The target was the enamine deaminase RidA from the Bacteroidota/Chlorobiota group.

Target sequence: MRIIQTENMLAPNGHYSQCIEHNGILYLSGQLPIDPQTKTIPRTISEQTILVLKNIASILHEAGSDKNNVLQGRIYIPSIKLWDEVNTVYSKFFGTHQPVRCIIPTNELHYGALIEIEVTAILKP

Starting minibinder sequence: SKKLKKLFAKLLKEARKAKTVEEVFDAMLKFAAEAEAAGFSDKEINAGLEVLFDLLDANGNKPYSELFSEKAAKKAMKTFEKALKKVNQ

In silico complex, binder last:
Amino acid sequence: MRIIQTENMLAPNGHYSQCIEHNGILYLSGQLPIDPQTKTIPRTISEQTILVLKNIASILHEAGSDKNNVLQGRIYIPSIKLWDEVNTVYSKFFGTHQPVRCIIPTNELHYGALIEIEVTAILKP
Amino acid sequence: SKKLKKLFAKLLKEARKAKTVEEVFDAMLKFAAEAEAAGFSDKEINAGLEVLFDLLDANGNKPYSELFSEKAAKKAMKTFEKALKKVNQ
């Protein structure tokens, strides 16, 4: 088991790890749309989704993986009405790669975020 | 607005040079952040982002230098200007 913490992402603010690798599988904590430099959340759902996916890509890259090696995505949104805008960004990010996926309507997310995304991935072959 | 159109033109130039969708995403967030700092509305910002997403949709496996060519950028700017008029009605 290997604990992975990227230099350029926010350190965990609580009792969790950013990423754990075990047997070539990467378990990423749910990512919020927080800019790691400014510690701010963009105003719109499209911007927030872009930023969440960028944050995930950065963690995957540091861990020795990439977006094409994502197995599963779990998308937490406080309203299903946001899904179409989320899906536009999500589909452009993954392109032809189609991880298994679950969309989970929730109550409010931390810090007033409109989206949180959790992924499981494998190391690049 | 001339300022917002300049920011959008900058976005199109940066997207043209991108090698990955992540680099296009970087350019889009930079556009949005600069437009927010300049006082533009969410609707005005979203109009620009939607033009970029439509370009990414329309052209499958083309490289970004083609998707965001000078010809495509001129068309995208006209589309953005039209969207801004509708938003600001």
């Amino acid at each position: 088991m290997r604990i992975i913490q990227t230099e350029n992402m926010l350190a965990p603010n609580g009792h969790y790890s950013q990423c754990i690798e075990h047997n070539g599988i990467l378990y990423l904590s749910g990512q919020l749309p927080i800019d790691p430099q400014t510690k701010t959340i963009p105003r719109t759902i499209s911007e927030q989704t872009i930023l969440v996916l960028k944050n995930i890509a950065s963690i995957l890259h540091e861990a020795g993986s990439d977006k094409n090696n994502v197995l599963q995505g779990r998308i937490y949104i406080p309203s299903i009405k946001l899904w179409d805008e989320v899906n536009t960004v999500y589909s452009k990010f993954f392109g032809t790669h189609q991880p298994v996926r679950c969309i989970i309507p929730t109550n409010e997310l931390h810090y007033g975020a409109l989206i949180e995304i959790e992924v499981t991935a494998i190391l690049k072959p | 607005s001339k300022k917002l159109k300049k920011l959008f033109a900058k976005l199109l130039k940066e997207a043209r040079k991108a090698k990955t969708v992540e680099e296009v995403f970087d350019a889009m967030l930079k556009f949005a952040a600069e437009a927010e700092a300049a006082g533009f509305s969410d609707k005005e910002i979203n109009a620009g982002l939607e033009v970029l997403f439509d370009l990414l949709d329309a052209n499958g496996n083309k490289p970004y230098s083609e998707l965001f060519s000078e010809k495509a950028a001129k068309k995208a700017m006209k589309t953005f200007e039209k969207a801004l008029k509708k938003v600001n009605q």

The structures and binding effects described here were all predicted by computation, and none was measured.

## Candidate 1: Glu22Gln

Glu22, on the binder's second helix, formed a salt bridge with target Lys67 and rested against Phe93. Replacing it with glutamine made predicted binding far weaker. The candidate could not be placed reliably on the target, so its contacts offered no explanation, although the near-identical size of the side chains suggested that charge mattered.

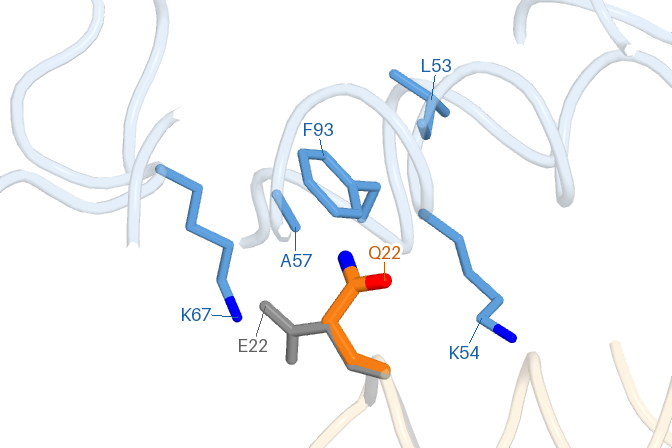
Glu22Gln overlaid on the parent's pose near target Lys67 and Phe93, with the old side chain gray, the new one orange and target residues blue. The close-ups each come from a single predicted structure, whose polar contacts are dashed; a bond that most other predictions lack is treated as absent in the text.

## Candidate 2: Phe25Trp

Binder Phe25 lay against a hydrophobic patch formed by target Ile50, Val89 and Phe93. Tryptophan brought a large predicted loss and left the binding arrangement uncertain. The bigger ring may not have fitted the available space.

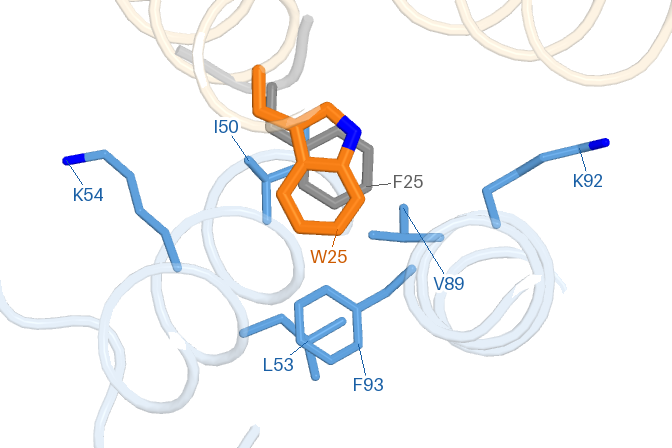
Phe25Trp among target Ile50, Val89 and Phe93.

## Candidate 3: Glu22Asp

This mutation shortened the acidic binder side chain that reached target Lys67 and Phe93. The candidate was predicted to bind more weakly. Asp22 only grazed target Lys54, while binder Val21, Asp26 and Met28 lost their packing against Phe93, Lys54 and Ile50, respectively. Charge alone was apparently insufficient, and glutamate's length may have helped seat the helix.

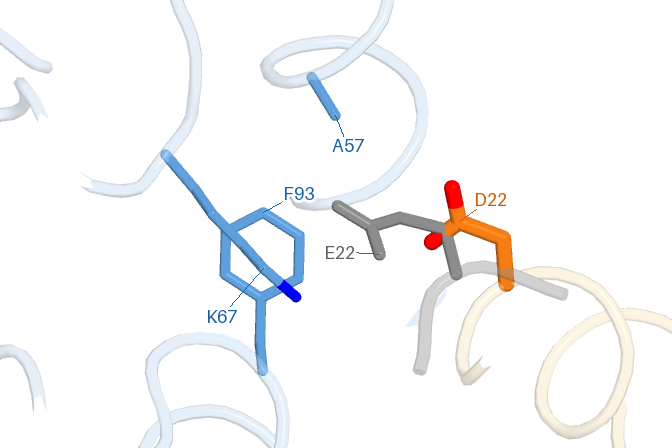
Glu22Asp beside target Ala57, Lys67 and Phe93.

## Candidate 4: Asn46Asp and Ala58Ile

Asn46, on the binder's third helix, only brushed target Thr44, and the loop residue Ala58 had no consistent partner. Together the mutations gave a predicted gain, and this became the parent sequence.

Asp46 packed against and hydrogen-bonded to target Thr44, despite the nearby negative charge of Glu47. Ile58 reached target Ser91 and Gly95, and binder Phe53 gained a backbone hydrogen bond to Lys92. Either mutation could have helped by engaging more surface, but neither was tested alone.

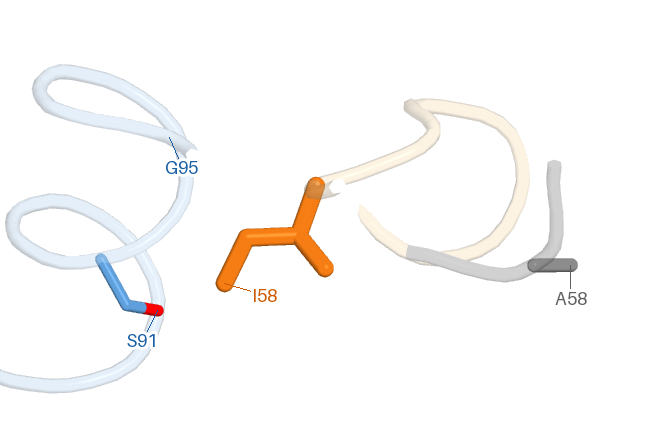
Ala58Ile near target Ser91 and Gly95, with the previous binder overlaid on the new pose.

## Candidate 5: Phe53Lys

From the third helix, binder Phe53 contacted target Ile50, Thr88, Val89 and Lys92. With lysine there, predicted binding was much weaker. Lys53 hydrogen-bonded to target Ser46 but retained packing only with Thr88, and binder Ile58 lost Ser91 and Gly95. A regained salt bridge between binder Glu22 and target Lys67 did not compensate. This largely nonpolar surface probably accommodated a charged group poorly.

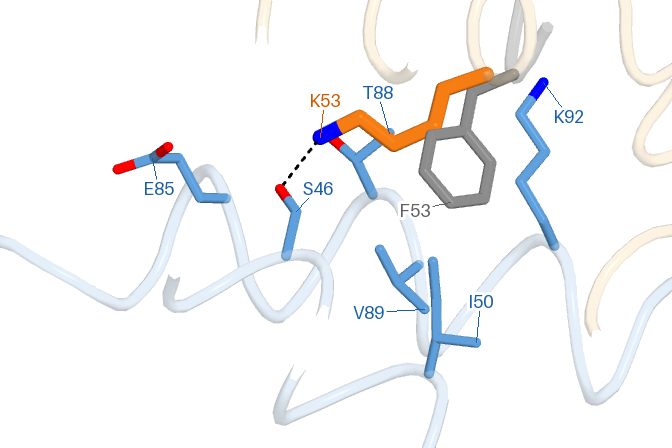
Phe53Lys with target Ser46, Ile50, Thr88, Val89 and Lys92.

## Candidate 6: Asp26Trp

Binder Asp26, on the second helix, packed against target Lys54 and formed a salt bridge with it. A large predicted loss followed its mutation to tryptophan. The ring still touched Lys54 but could not form the salt bridge, and binder Val21 and Ile58 lost contact with target Phe93 and Ser91, respectively. Both lost charge and added bulk were plausible causes.

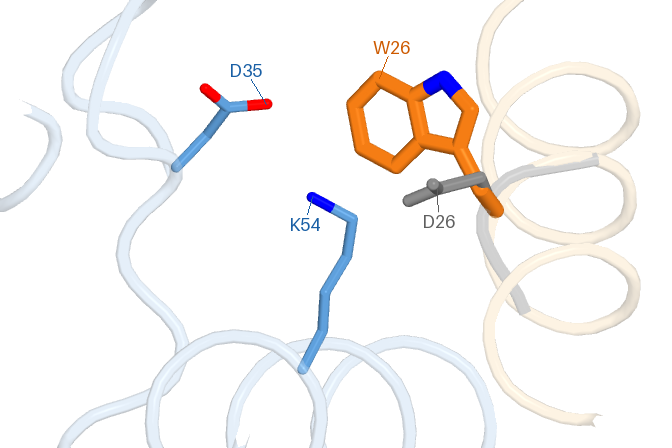
Asp26Trp with target Asp35 and Lys54.

## Candidate 7: Asp26Gln

Here the same acidic partner of target Lys54 became a neutral amide. This candidate was also predicted to bind far more weakly. Gln26 packed against Lys54 and hydrogen-bonded to it, with no contacts lost elsewhere. Taken with the tryptophan result, this pointed to negative charge as the feature that mattered.

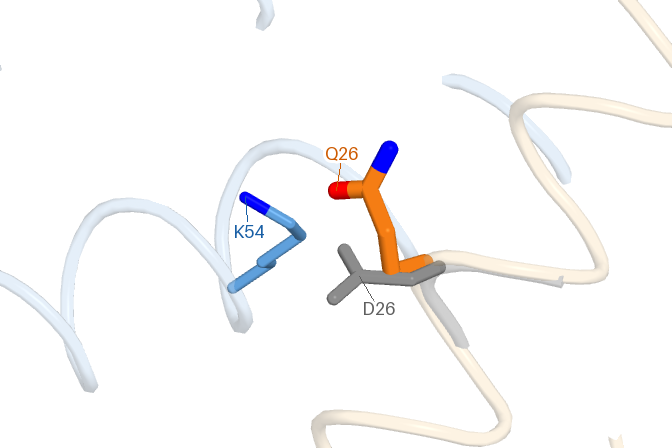
Asp26Gln beside target Lys54.

## Candidate 8: Leu29Pro and Glu36Leu

On the binder's second helix, Leu29 touched target Glu47, Ile50 and Leu51, while Glu36 formed a salt bridge with Arg43 and sat close to Glu47. Predicted binding fell sharply with the double mutation, and no dependable complex emerged. Proline lacks the backbone amide hydrogen that helices rely on and may have distorted this one, but its effect could not be separated from that of Glu36Leu.

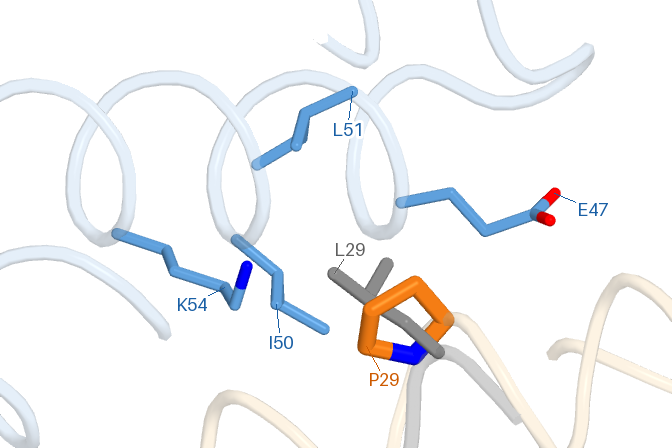
Leu29Pro overlaid on the parent's pose near target Glu47, Ile50 and Leu51.

## Candidate 9: Val21Trp and Phe25Ile

In the parent sequence, Val21 touched target Lys67 and Phe93, and Phe25 sat against Ile50, Leu53, Val89 and Phe93. Changing both produced a predicted loss.

Trp21 contacted target Ala57 and Phe93, while Ile25 reached only Ile50 and Lys54. Binder Glu22, Asp26 and Met28 lost packing, although Ile45 and Asp46 gained contacts with target Thr44 and Ser46, respectively. Isoleucine may have underfilled the hydrophobic patch, or tryptophan may have displaced the helix.

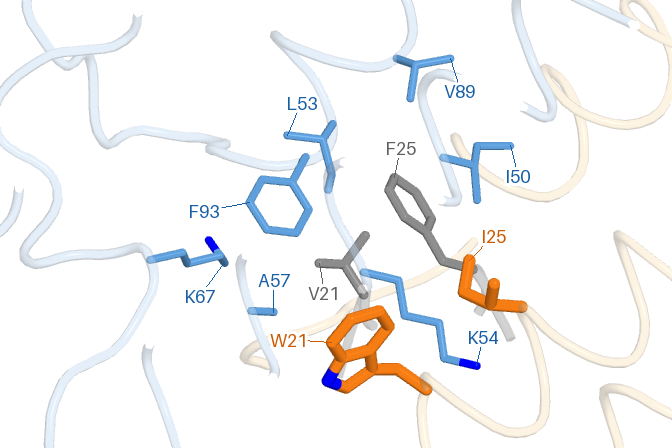
Val21Trp and Phe25Ile with target Ile50, Lys54, Ala57, Val89 and Phe93.

## Candidate 10: Phe53Leu

Leucine replaced the binder ring that lay against target Ile50, Thr88, Val89 and Lys92. The candidate was predicted to bind more tightly and became the parent sequence. Leu53 gave up Ile50 but kept the other contacts, including the backbone hydrogen bond to Lys92. The contacts alone did not explain the gain; a smaller side chain that remained nonpolar may have fitted with less strain.

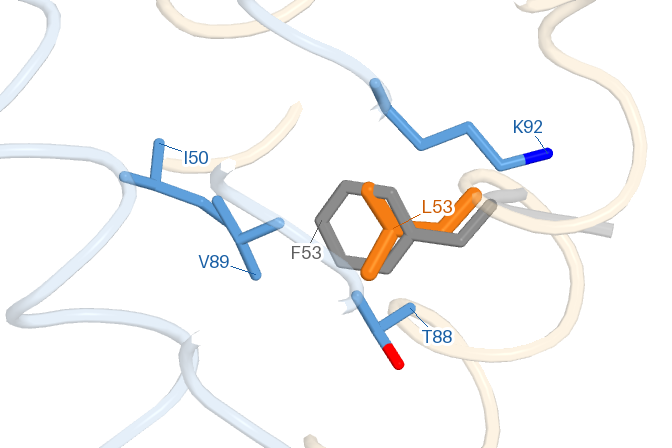
Phe53Leu among target Ile50, Thr88, Val89 and Lys92.

## Candidate 11: Ala32Tyr

The small Ala32, on the binder's second helix, rested against target Glu47. Predicted binding was weaker with tyrosine. Tyr32 added contact with target Thr44, binder Asp46 gained a hydrogen bond to Ser46, and binder Asp57 formed a salt bridge with Lys92. However, binder Glu36 lost its packing with target Arg43, Phe40 lost its backbone hydrogen bond to that residue, and Glu22 left target Phe93. The ring probably crowded a closely fitting region.

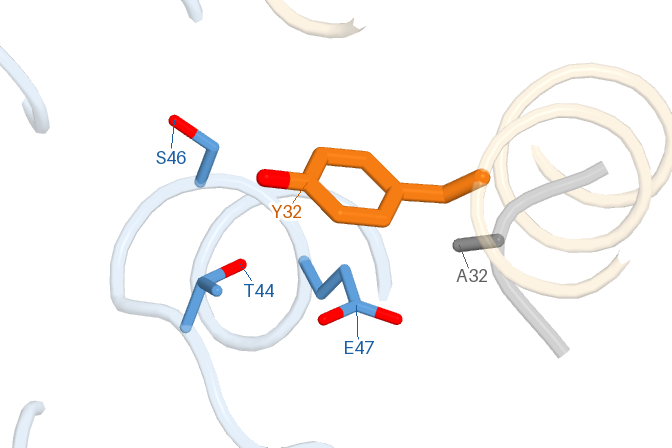
Ala32Tyr near target Thr44, Ser46 and Glu47.

## Candidate 12: Val21Tyr and Phe40Arg

Binder Val21 contacted target Lys67 and Phe93, and Phe40, in a binder loop, made a backbone hydrogen bond to Arg43. The pair of mutations led to a predicted loss.

Both new residues preserved those contacts, and binder Ile45 and Asn59 gained others with target Thr44 and Lys67, respectively. Yet binder Glu22 lost Ala57 and Phe93, and Phe25 lost target Leu53. Tyrosine may have disturbed its neighbours, or Arg40 may have been repelled by target Arg43.

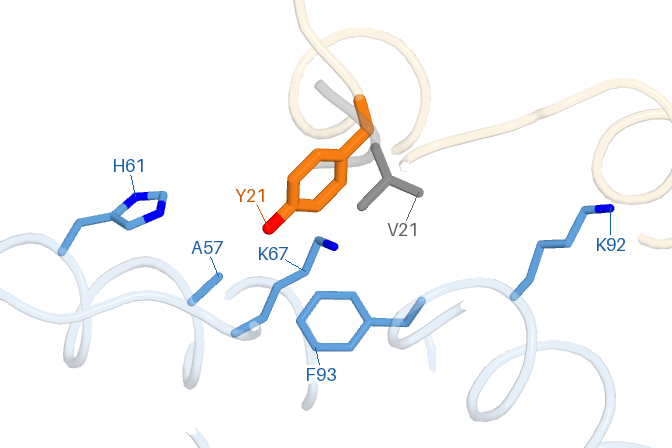
Val21Tyr with target Ala57, Lys67 and Phe93.

## Candidate 13: Glu36Arg

Binder Glu36 faced mixed charges, pairing with target Arg43 while lying near the acidic Glu47. Reversing its charge made predicted binding stronger, and the mutation joined the parent sequence.

Arg36 formed a salt bridge with Glu47 and still packed against Arg43 despite their like charges, although binder Phe40 lost its backbone hydrogen bond. Pairing with Glu47 seemed the better trade, perhaps because binder Asp42 already paired with Arg43, while binder Asp46 had added negative charge near Glu47.

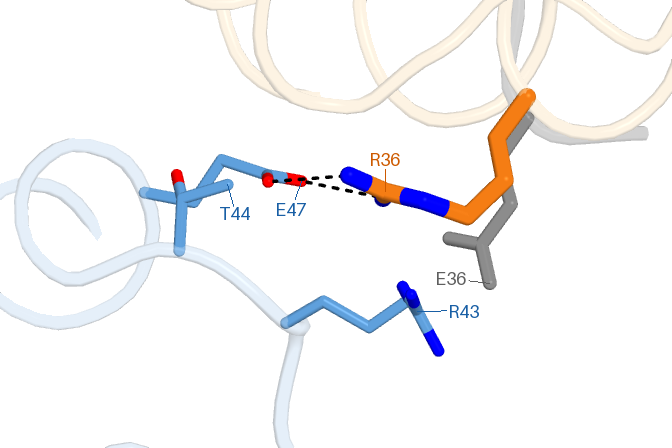
Glu36Arg with target Arg43, Thr44 and Glu47.

## Candidate 14: Val21Ile

This mutation slightly enlarged the binder side chain touching target Lys67 and Phe93. Predicted binding was essentially unchanged, and the parent sequence kept valine. Ile21 had the same partners, suggesting that the extra carbon was tolerated but added little.

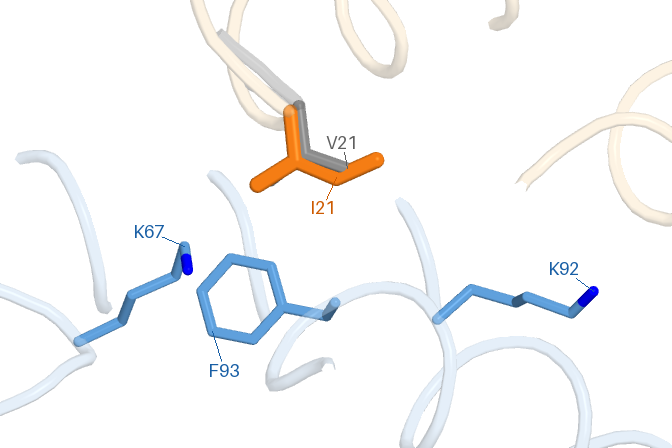
Val21Ile near target Lys67, Lys92 and Phe93.

## Candidate 15: Arg36Gln and Asn59Thr

Binder Arg36 paired with target Glu47 and lay against Arg43, while the loop residue Asn59 made only glancing contact with target Thr96. The double mutant was predicted to bind more weakly. Gln36 retained the Arg43 packing without the salt bridge, and Thr59 remained peripheral. Losing the Glu47 pairing was the likelier cause, though the mutations were not separated.

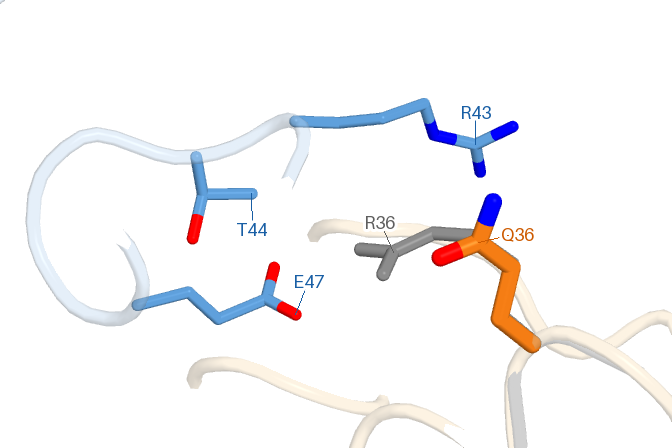
Arg36Gln with target Arg43, Thr44 and Glu47.

## Candidate 16: Val21Ala and Leu29Ser

Both mutations shortened nonpolar binder side chains: Val21, against target Lys67 and Phe93, and Leu29, against Glu47, Ile50 and Leu51. The result was a predicted loss. Ala21 scarcely reached valine's partners, and Ser29 only skimmed Ile50 and Lys54. Binder Leu49 picked up target Ile50, but binder Leu53 lost Thr88. Reduced hydrophobic packing at either mutated position could have been responsible.

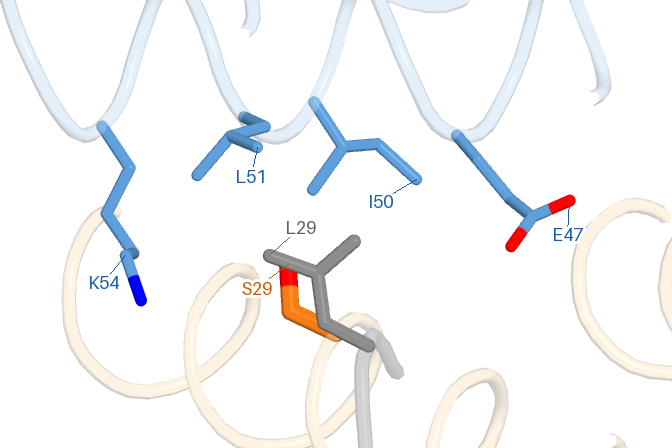
Leu29Ser with target Glu47, Ile50, Leu51 and Lys54.

## The final design and the target's preferences

Candidate 13 was the best overall. It carried Glu36Arg, Asn46Asp, Phe53Leu and Ala58Ile, had a confidently modelled interface, and was predicted to bind far more tightly than the starting design.

Final sequence: SKKLKKLFAKLLKEARKAKTVEEVFDAMLKFAAEARAAGFSDKEIDAGLEVLLDLLDINGNKPYSELFSEKAAKKAMKTFEKALKKVNQ

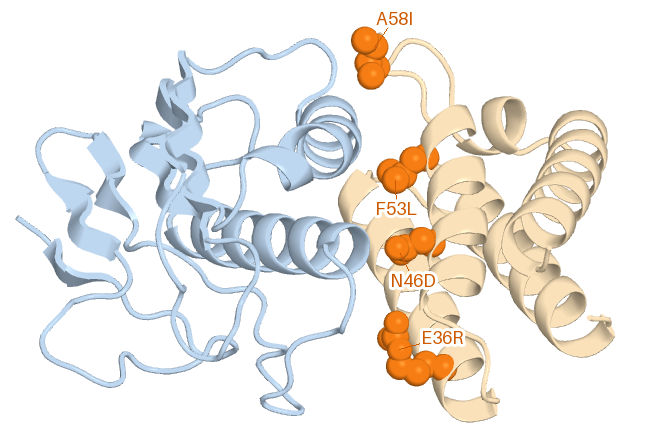
The whole final complex, with the target pale blue, the binder pale orange and side chains that differ from the start as orange spheres.

The predictions favored nonpolar coverage of the target surface around Ile50, Val89 and Phe93. The binder supplied it with valine or isoleucine at 21, Phe25, Met28, Leu29 and, at 53, leucine in preference to phenylalanine. Binder Leu56 and Ile58 extended the interface around target Lys92.

Around this core, the predictions favored aspartate at 26 facing target Lys54 and arginine at 36 facing Glu47. Binder Asp42 and Asp46 engaged target Arg43 and Thr44, although Asp42 was never varied and Asp46 was introduced only alongside Ile58. Glutamate was preferred at 22, even though its salt bridge to target Lys67 was absent from the final model.

The clearest binder changes to avoid were neutralizing 22 or 26, shortening 22, enlarging Phe25 or Ala32, and placing lysine at 53. Aromatics at 21 and proline or serine at 29 also looked unfavorable, but appeared only in double mutants. Overall, the predictions favored closely fitting nonpolar side chains bordered by complementary charges.